This site on a bacterial anti-sigma factor antagonist poses a mixed chemical problem. Its loops carry arginines, exposed aromatic and aliphatic side chains and polar backbone groups, while the adjoining helices set hydrophobic residues among charged ones. A binder must cover the nonpolar surface without stranding the polar groups.

Target sequence: MSKFKIIQISQQNDVAILTLQERRIYMNKSEQLREELTHFLHRGDKKIVVDLSKVNVMNSAGLGALIALQNEVDKRKGQLIIAGLQPLMQEIFDRMRLEQLFKIEKDVPAALRALQA

Starting design, a 72-residue minibinder: PSVLERLVRALERAVRNGNIREAARAMRELAREIKRSEDEEEKEKALDEVVDAVESSGSSRLQRLLVRLFEF

In silico complex, binder last:
């Protein structure tokens, strides 16, 4: 099975950029996202930007996959930034208070600047 | 047409007509019927169409309702 169908991985310097290619992460797509993030974690990256600019909506299982990613990045003393929340995703993040768990930037360039301190 | 198909069309009509109350009623019925459905393809299609209708409405009220009602 191909390891990455939802996630496109690119690199800028020491930062991995995970771009989610699906507009909607629910039903079986949320399980697929969890599997792909688990595979990604084997790379050992410590600086990660998750680009959600193409994602319209995500269910709680998909959000759980992102929370699990944050936890693993924390264990390796890395940094994770969420970038590019669309309006419906912002409503979801607000309702679930996810700004308390994630660092959020407007877009990928802003996230990259935040990681280059 | 299935129950889900009829409800999606009712939602789409209400959105086109600017009738937010009617759209909200259709969304509540859709949330219940999607939860009951055992046909995963039908559920996913209906969810996609509900999200499309809510987006096209431009209504923050319907967006907030979508987040409350649907456990997708």

All structures and effects described here come from computation, not from measurement. Each mutant is made from, and compared with, the reference, meaning the best design up to that point.

In the starting design, binder helix 3 lies along target R23, R24, Y26 and M27, with D48, D52 and E55 forming salt bridges to the arginines. Binder helix 4 rests against target L88, E91, I92 and R95, and the binder's terminal F72 touches target Y26, V57 and N59.

With K to F at position 43, the binder is predicted to grip the target about as well as before. The lysine, in helix 3, has no persistent contact, whereas phenylalanine lies against target M27. Binder D48 meanwhile loses a backbone hydrogen bond with target Y26, possibly offsetting the gain. The mutation is not kept.

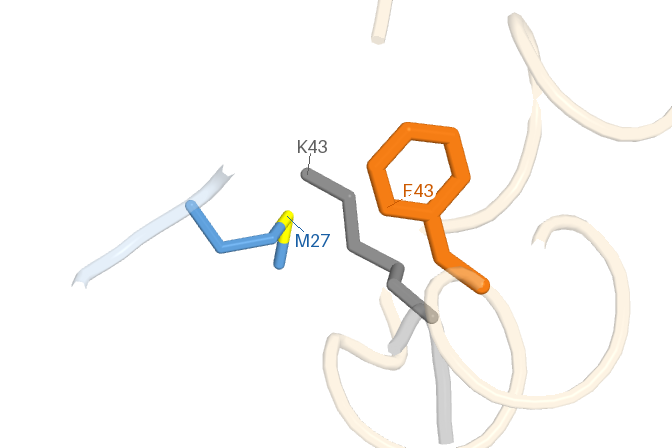
K to F at position 43 beside target M27, with the old side chain gray, the new one orange and target residues blue. Each close-up shows one of several predicted models, with close polar atoms joined by dashes; the text counts only contacts that most of the models share.

E to L at position 71 is expected to strengthen the complex greatly. The glutamate, at the end of helix 4, makes no lasting contact. Leucine sits against target V57 and N59, and its backbone hydrogen-bonds to that of target S60. Binder F72 relocates to target S60, L63, I92 and M96. A nonpolar side chain probably seats the helix end where a carboxylate would be costly to bury. This mutant becomes the reference.

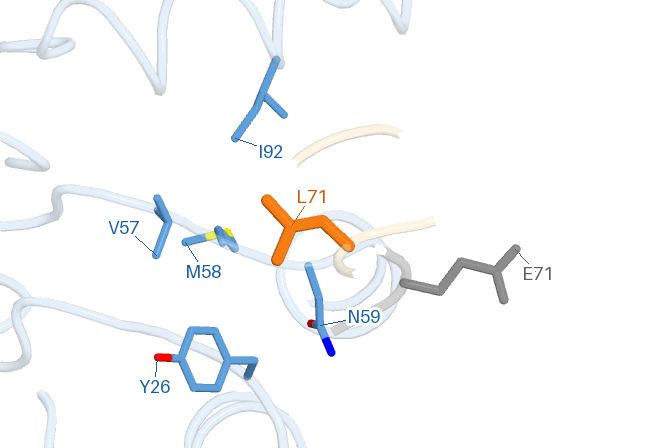
E to L at position 71, with target Y26, V57, M58, N59 and I92.

For L to Y at position 47, the prediction is an impaired binder, and leucine stays. Both side chains reach from helix 3 to target Y26 and M27, so the contacts do not explain the loss. The ring may be too bulky for the space.

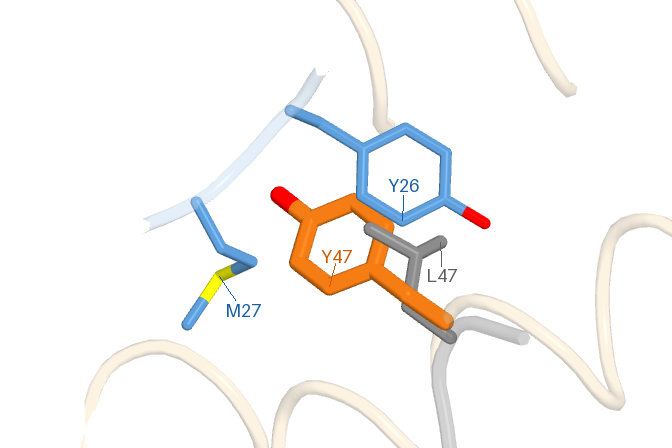
L to Y at position 47, with target Y26 and M27.

Carrying K to L at position 43, the modelled complex appears as stable as the reference. Leucine turns the lysine's glancing contact with target M27 into fuller packing. As with phenylalanine, covering this methionine seems to add little, and lysine is retained.

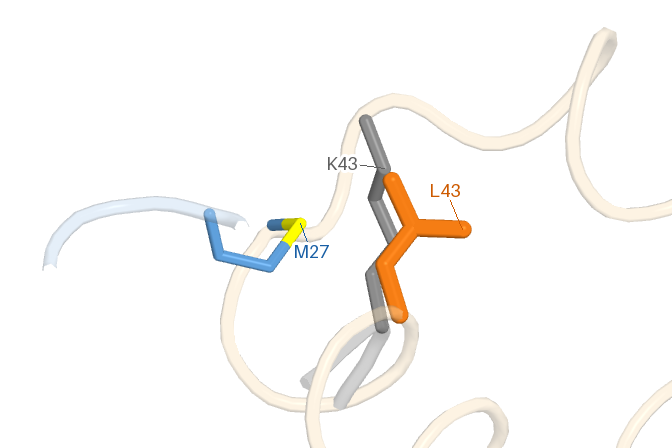
K to L at position 43, with target M27.

With L to G at position 71, the predicted grip is far worse. Glycine preserves the backbone hydrogen bond to target S60 but gives up the packing on target V57 and N59. That bond alone is evidently insufficient, and glycine may also loosen the helix end. Leucine stays.

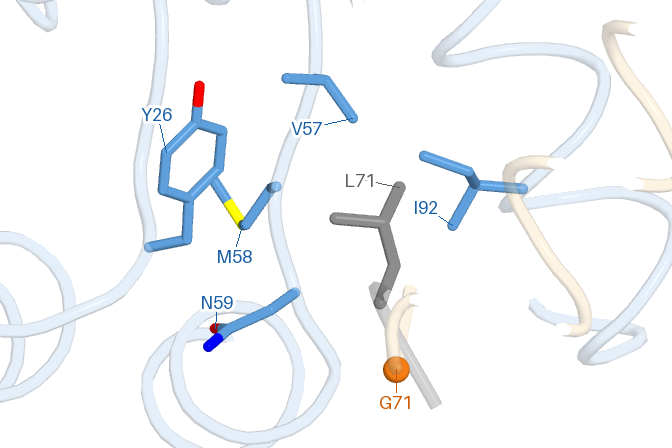
L to G at position 71, with target Y26, V57, M58, N59 and I92.

Together, L to F at position 66 and F to W at position 72 are expected to weaken the complex. In helix 4, F66 reaches target V57 and L88, where leucine only grazes L88. At the terminus, W72 hydrogen-bonds to target S60 through backbone but loses the packing on target S60, L63, I92 and M96. The indole may be too large, although the two effects cannot be separated. Neither mutation is kept.

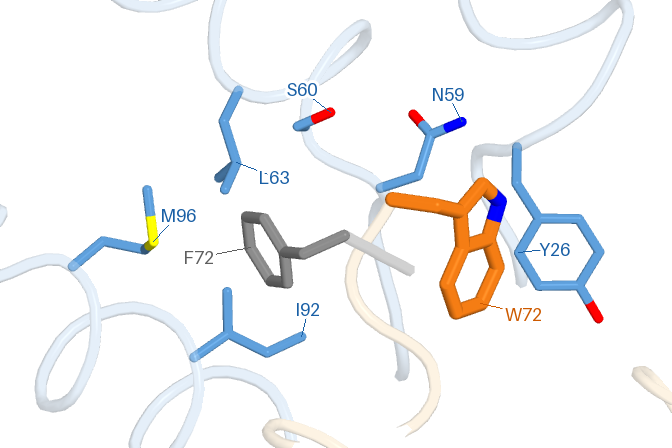
F to W at position 72, with target Y26, N59, S60, L63, I92 and M96.

L to K at position 71 yields a severely impaired binder in the prediction and is discarded. Lysine holds neither the packing on target V57 and N59 nor the backbone bond to target S60. Like the original glutamate it makes no stable contact, suggesting that charge of either sign suits this spot poorly.

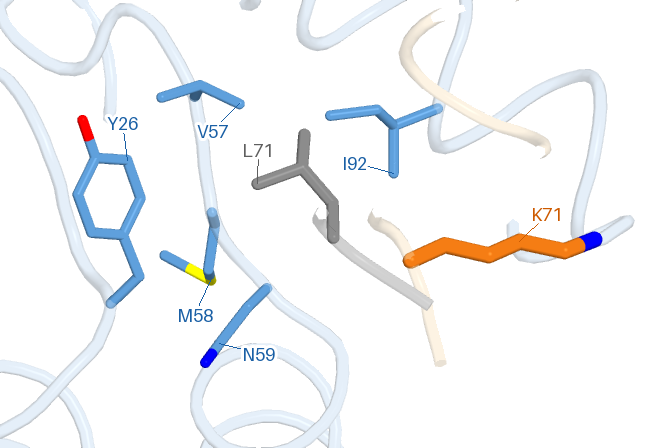
L to K at position 71, with target Y26, V57, M58, N59 and I92.

Carrying F to L at position 72, the computed complex appears more stable than the reference. Leucine keeps the contacts with target S60, I92 and M96, and exchanges target L63 for R95. A smaller, branched side chain plausibly fits this largely nonpolar surface better than a flat ring. This mutant becomes the reference.

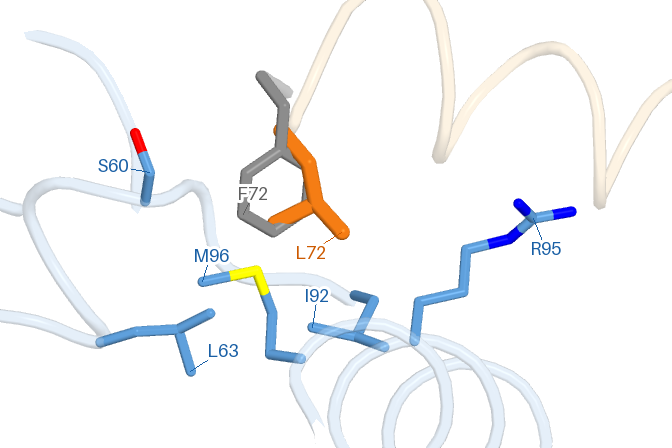
F to L at position 72, with target S60, L63, I92, R95 and M96.

With L to G at position 72, the binder is predicted to hold the target less well. A backbone hydrogen bond to target S60 replaces all the packing on target S60, I92, R95 and M96. The position seems to need some hydrophobic volume, and leucine remains.

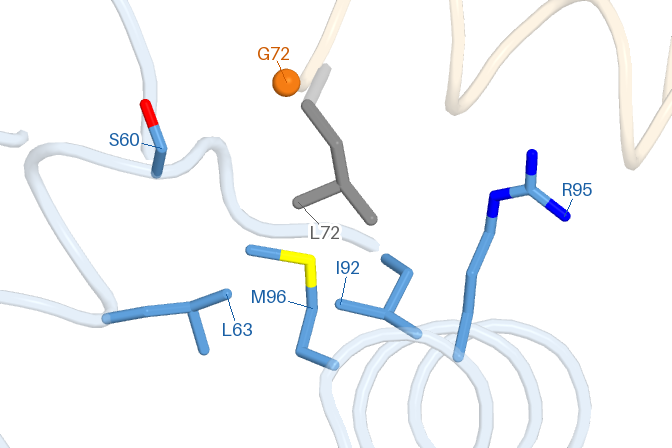
L to G at position 72, with target S60, L63, I92, R95 and M96.

E to R at position 44 is expected to leave the complex about as strong. The glutamate in helix 3 touches target M27, while arginine also lies on target Y26 and hydrogen-bonds to the backbone of target R24 and Y26. The cost of ordering a long, charged side chain may cancel these gains, and binder L72 also leaves target I92. The reference is unchanged.

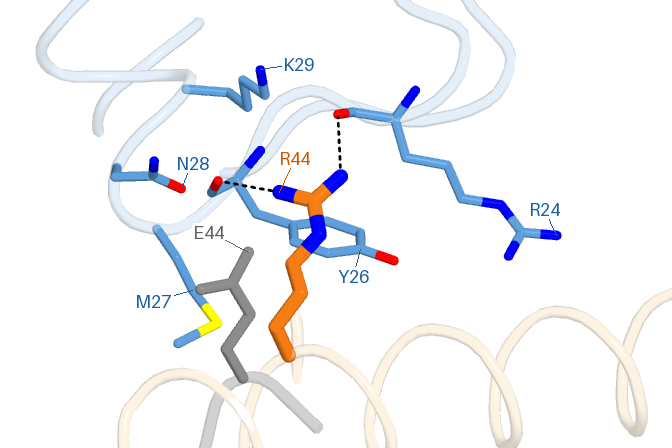
E to R at position 44, with target R24, Y26, M27, N28 and K29.

The predicted verdict on Q to N at position 63 is an equivalent binder. Either amide in helix 4 only brushes target L88, so shortening it probably matters little. Glutamine is kept.

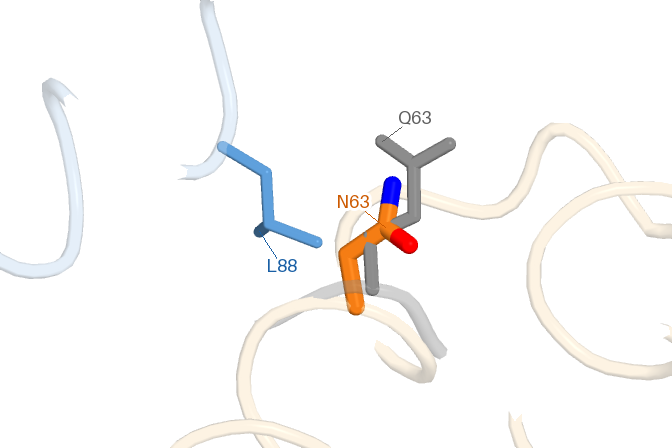
Q to N at position 63, with target L88.

Carrying D to N at position 48 and L to Y at position 71, the modelled complex appears far less stable. N48 reproduces the aspartate's hydrogen bonds to target R24 and Y26, though without its charge. Y71 adds target Y26 to the contacts with V57 and N59 but loses the backbone bond to target S60, and binder L72 slips off target S60 and I92. The ring may displace the terminus, but the lost charge could also contribute. Both mutations are dropped.

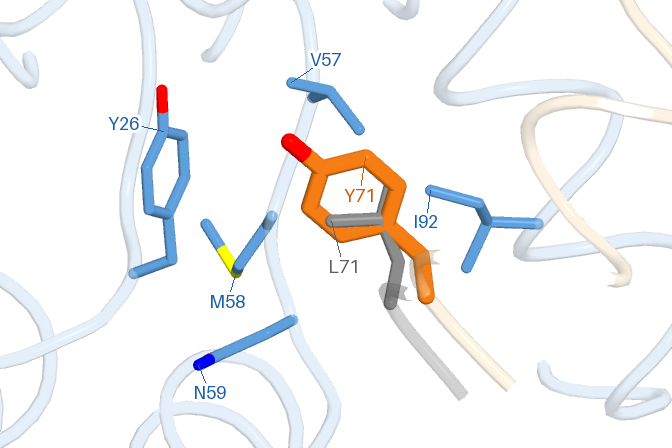
L to Y at position 71, with target Y26, V57, M58, N59 and I92.

With D to G at position 48, the computed grip is weaker. The backbone hydrogen bond with target R24 survives, but the hydrogen bond to target Y26 disappears, as does the packing of binder V51 on that tyrosine. Aspartate probably helps position the target loop, and glycine may also destabilize helix 3. Aspartate stays.

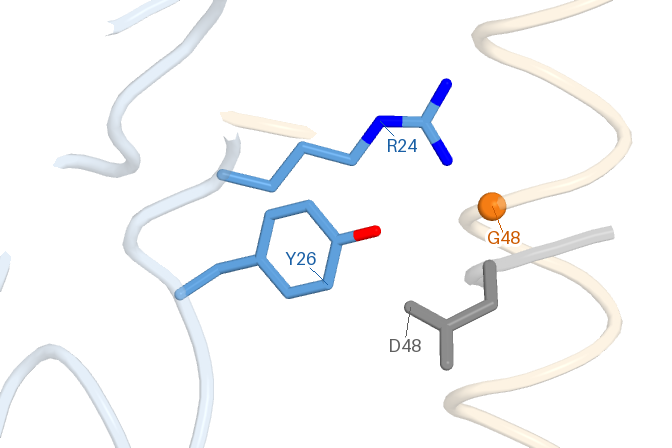
D to G at position 48, with target R24 and Y26.

The pair E to N at position 40 and F to M at position 70 is expected to strengthen the complex. In helix 3, N40 settles against target M27, which the glutamate only skims. In helix 4, F70 has no persistent contact, whereas M70 lies against target Y26, V57, M58 and N59 and makes the backbone bond to target S60. Binder L71 moves from target V57 and N59 to R95 and M96. Flexible methionine may follow the loop well, but neither mutation can be credited alone. Both enter the reference.

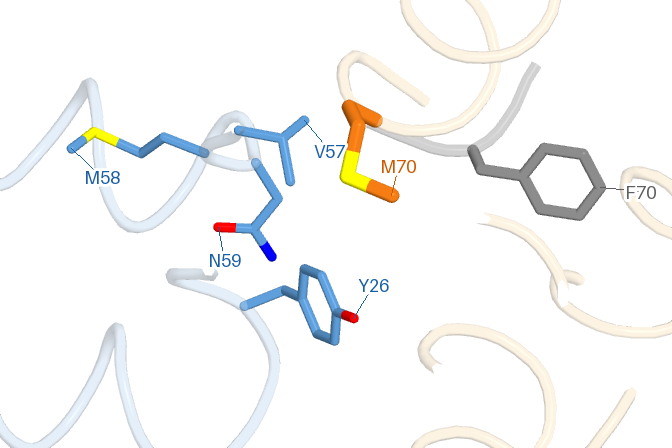
F to M at position 70, with target Y26, V57, M58 and N59.

L to F at position 47 gives a predicted binder that is greatly impaired. The ring still meets target Y26 and M27, but binder N40 loses target M27 and binder M70 loses target M58. Taken with the tyrosine result, this suggests that an aromatic ring crowds the site. Leucine is retained.

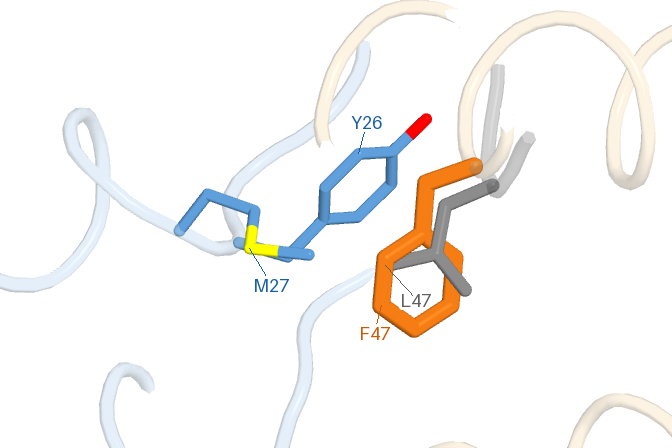
L to F at position 47, with target Y26 and M27.

Carrying L to F at position 62, the complex is modelled as about equally stable. Neither side chain at this helix 4 position has a lasting target contact, which likely accounts for the indifference. The mutation is not adopted.

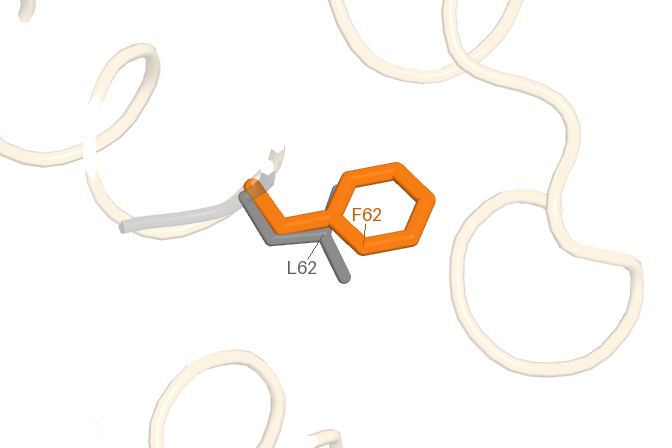
L to F at position 62, with no target residue near enough to be drawn.

With V to A at position 51, the predicted grip is about the same. Alanine in helix 3 still touches target R24 but no longer reaches target Y26, while binder Q63 gains contact with target L88. Valine's extra bulk appears dispensable, and the reference stands.

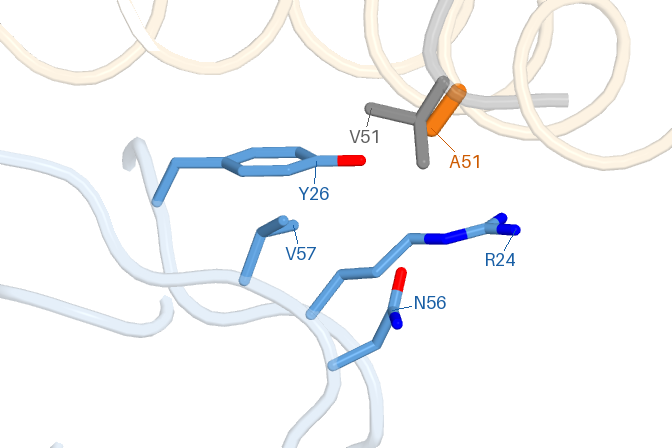
V to A at position 51, with target R24, Y26, N56 and V57.

The best design overall carries E to N at position 40, F to M at position 70, E to L at position 71 and F to L at position 72. It is predicted to bind far better than the starting design, and its interface is modelled with confidence.

Final design: PSVLERLVRALERAVRNGNIREAARAMRELAREIKRSEDNEEKEKALDEVVDAVESSGSSRLQRLLVRLMLL

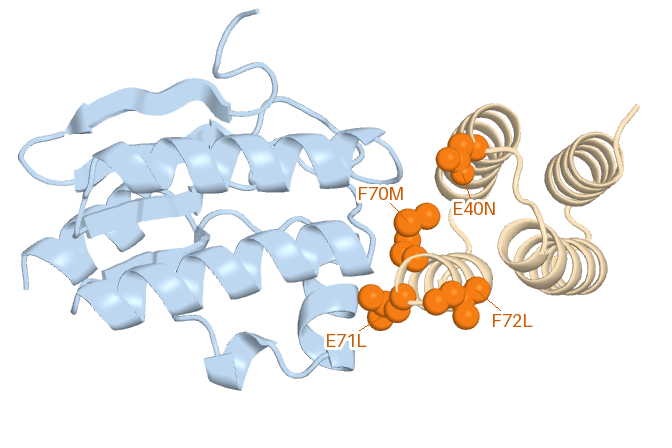
The final complex, with the target pale blue, the binder pale orange and side chains that differ from the start as orange spheres.

For this target, the predictions favor nonpolar, nonaromatic side chains at the binder's C-terminal end. One should lie against target V57 and N59 while its backbone bonds to target S60, and the next should cover target R95 and M96. Binder L71 and L72 fill these roles before M70 and L71 take them over, leaving L72 without a steady contact in the final model. In helix 3, the predictions favor leucine at position 47 against target Y26 and M27, and a hydrogen-bonding aspartate at position 48. Binder D52 and E55 pair with target R24, and binder V67 covers target L88, E91 and I92, although these positions are not varied.

The predictions disfavor aromatic rings at position 47, charge at position 71, and glycine at positions 48, 71 and 72. Binder positions 43, 44, 51, 62 and 63 tolerate the substitutions tried, and added contacts from positions 43 and 44 bring no predicted gain.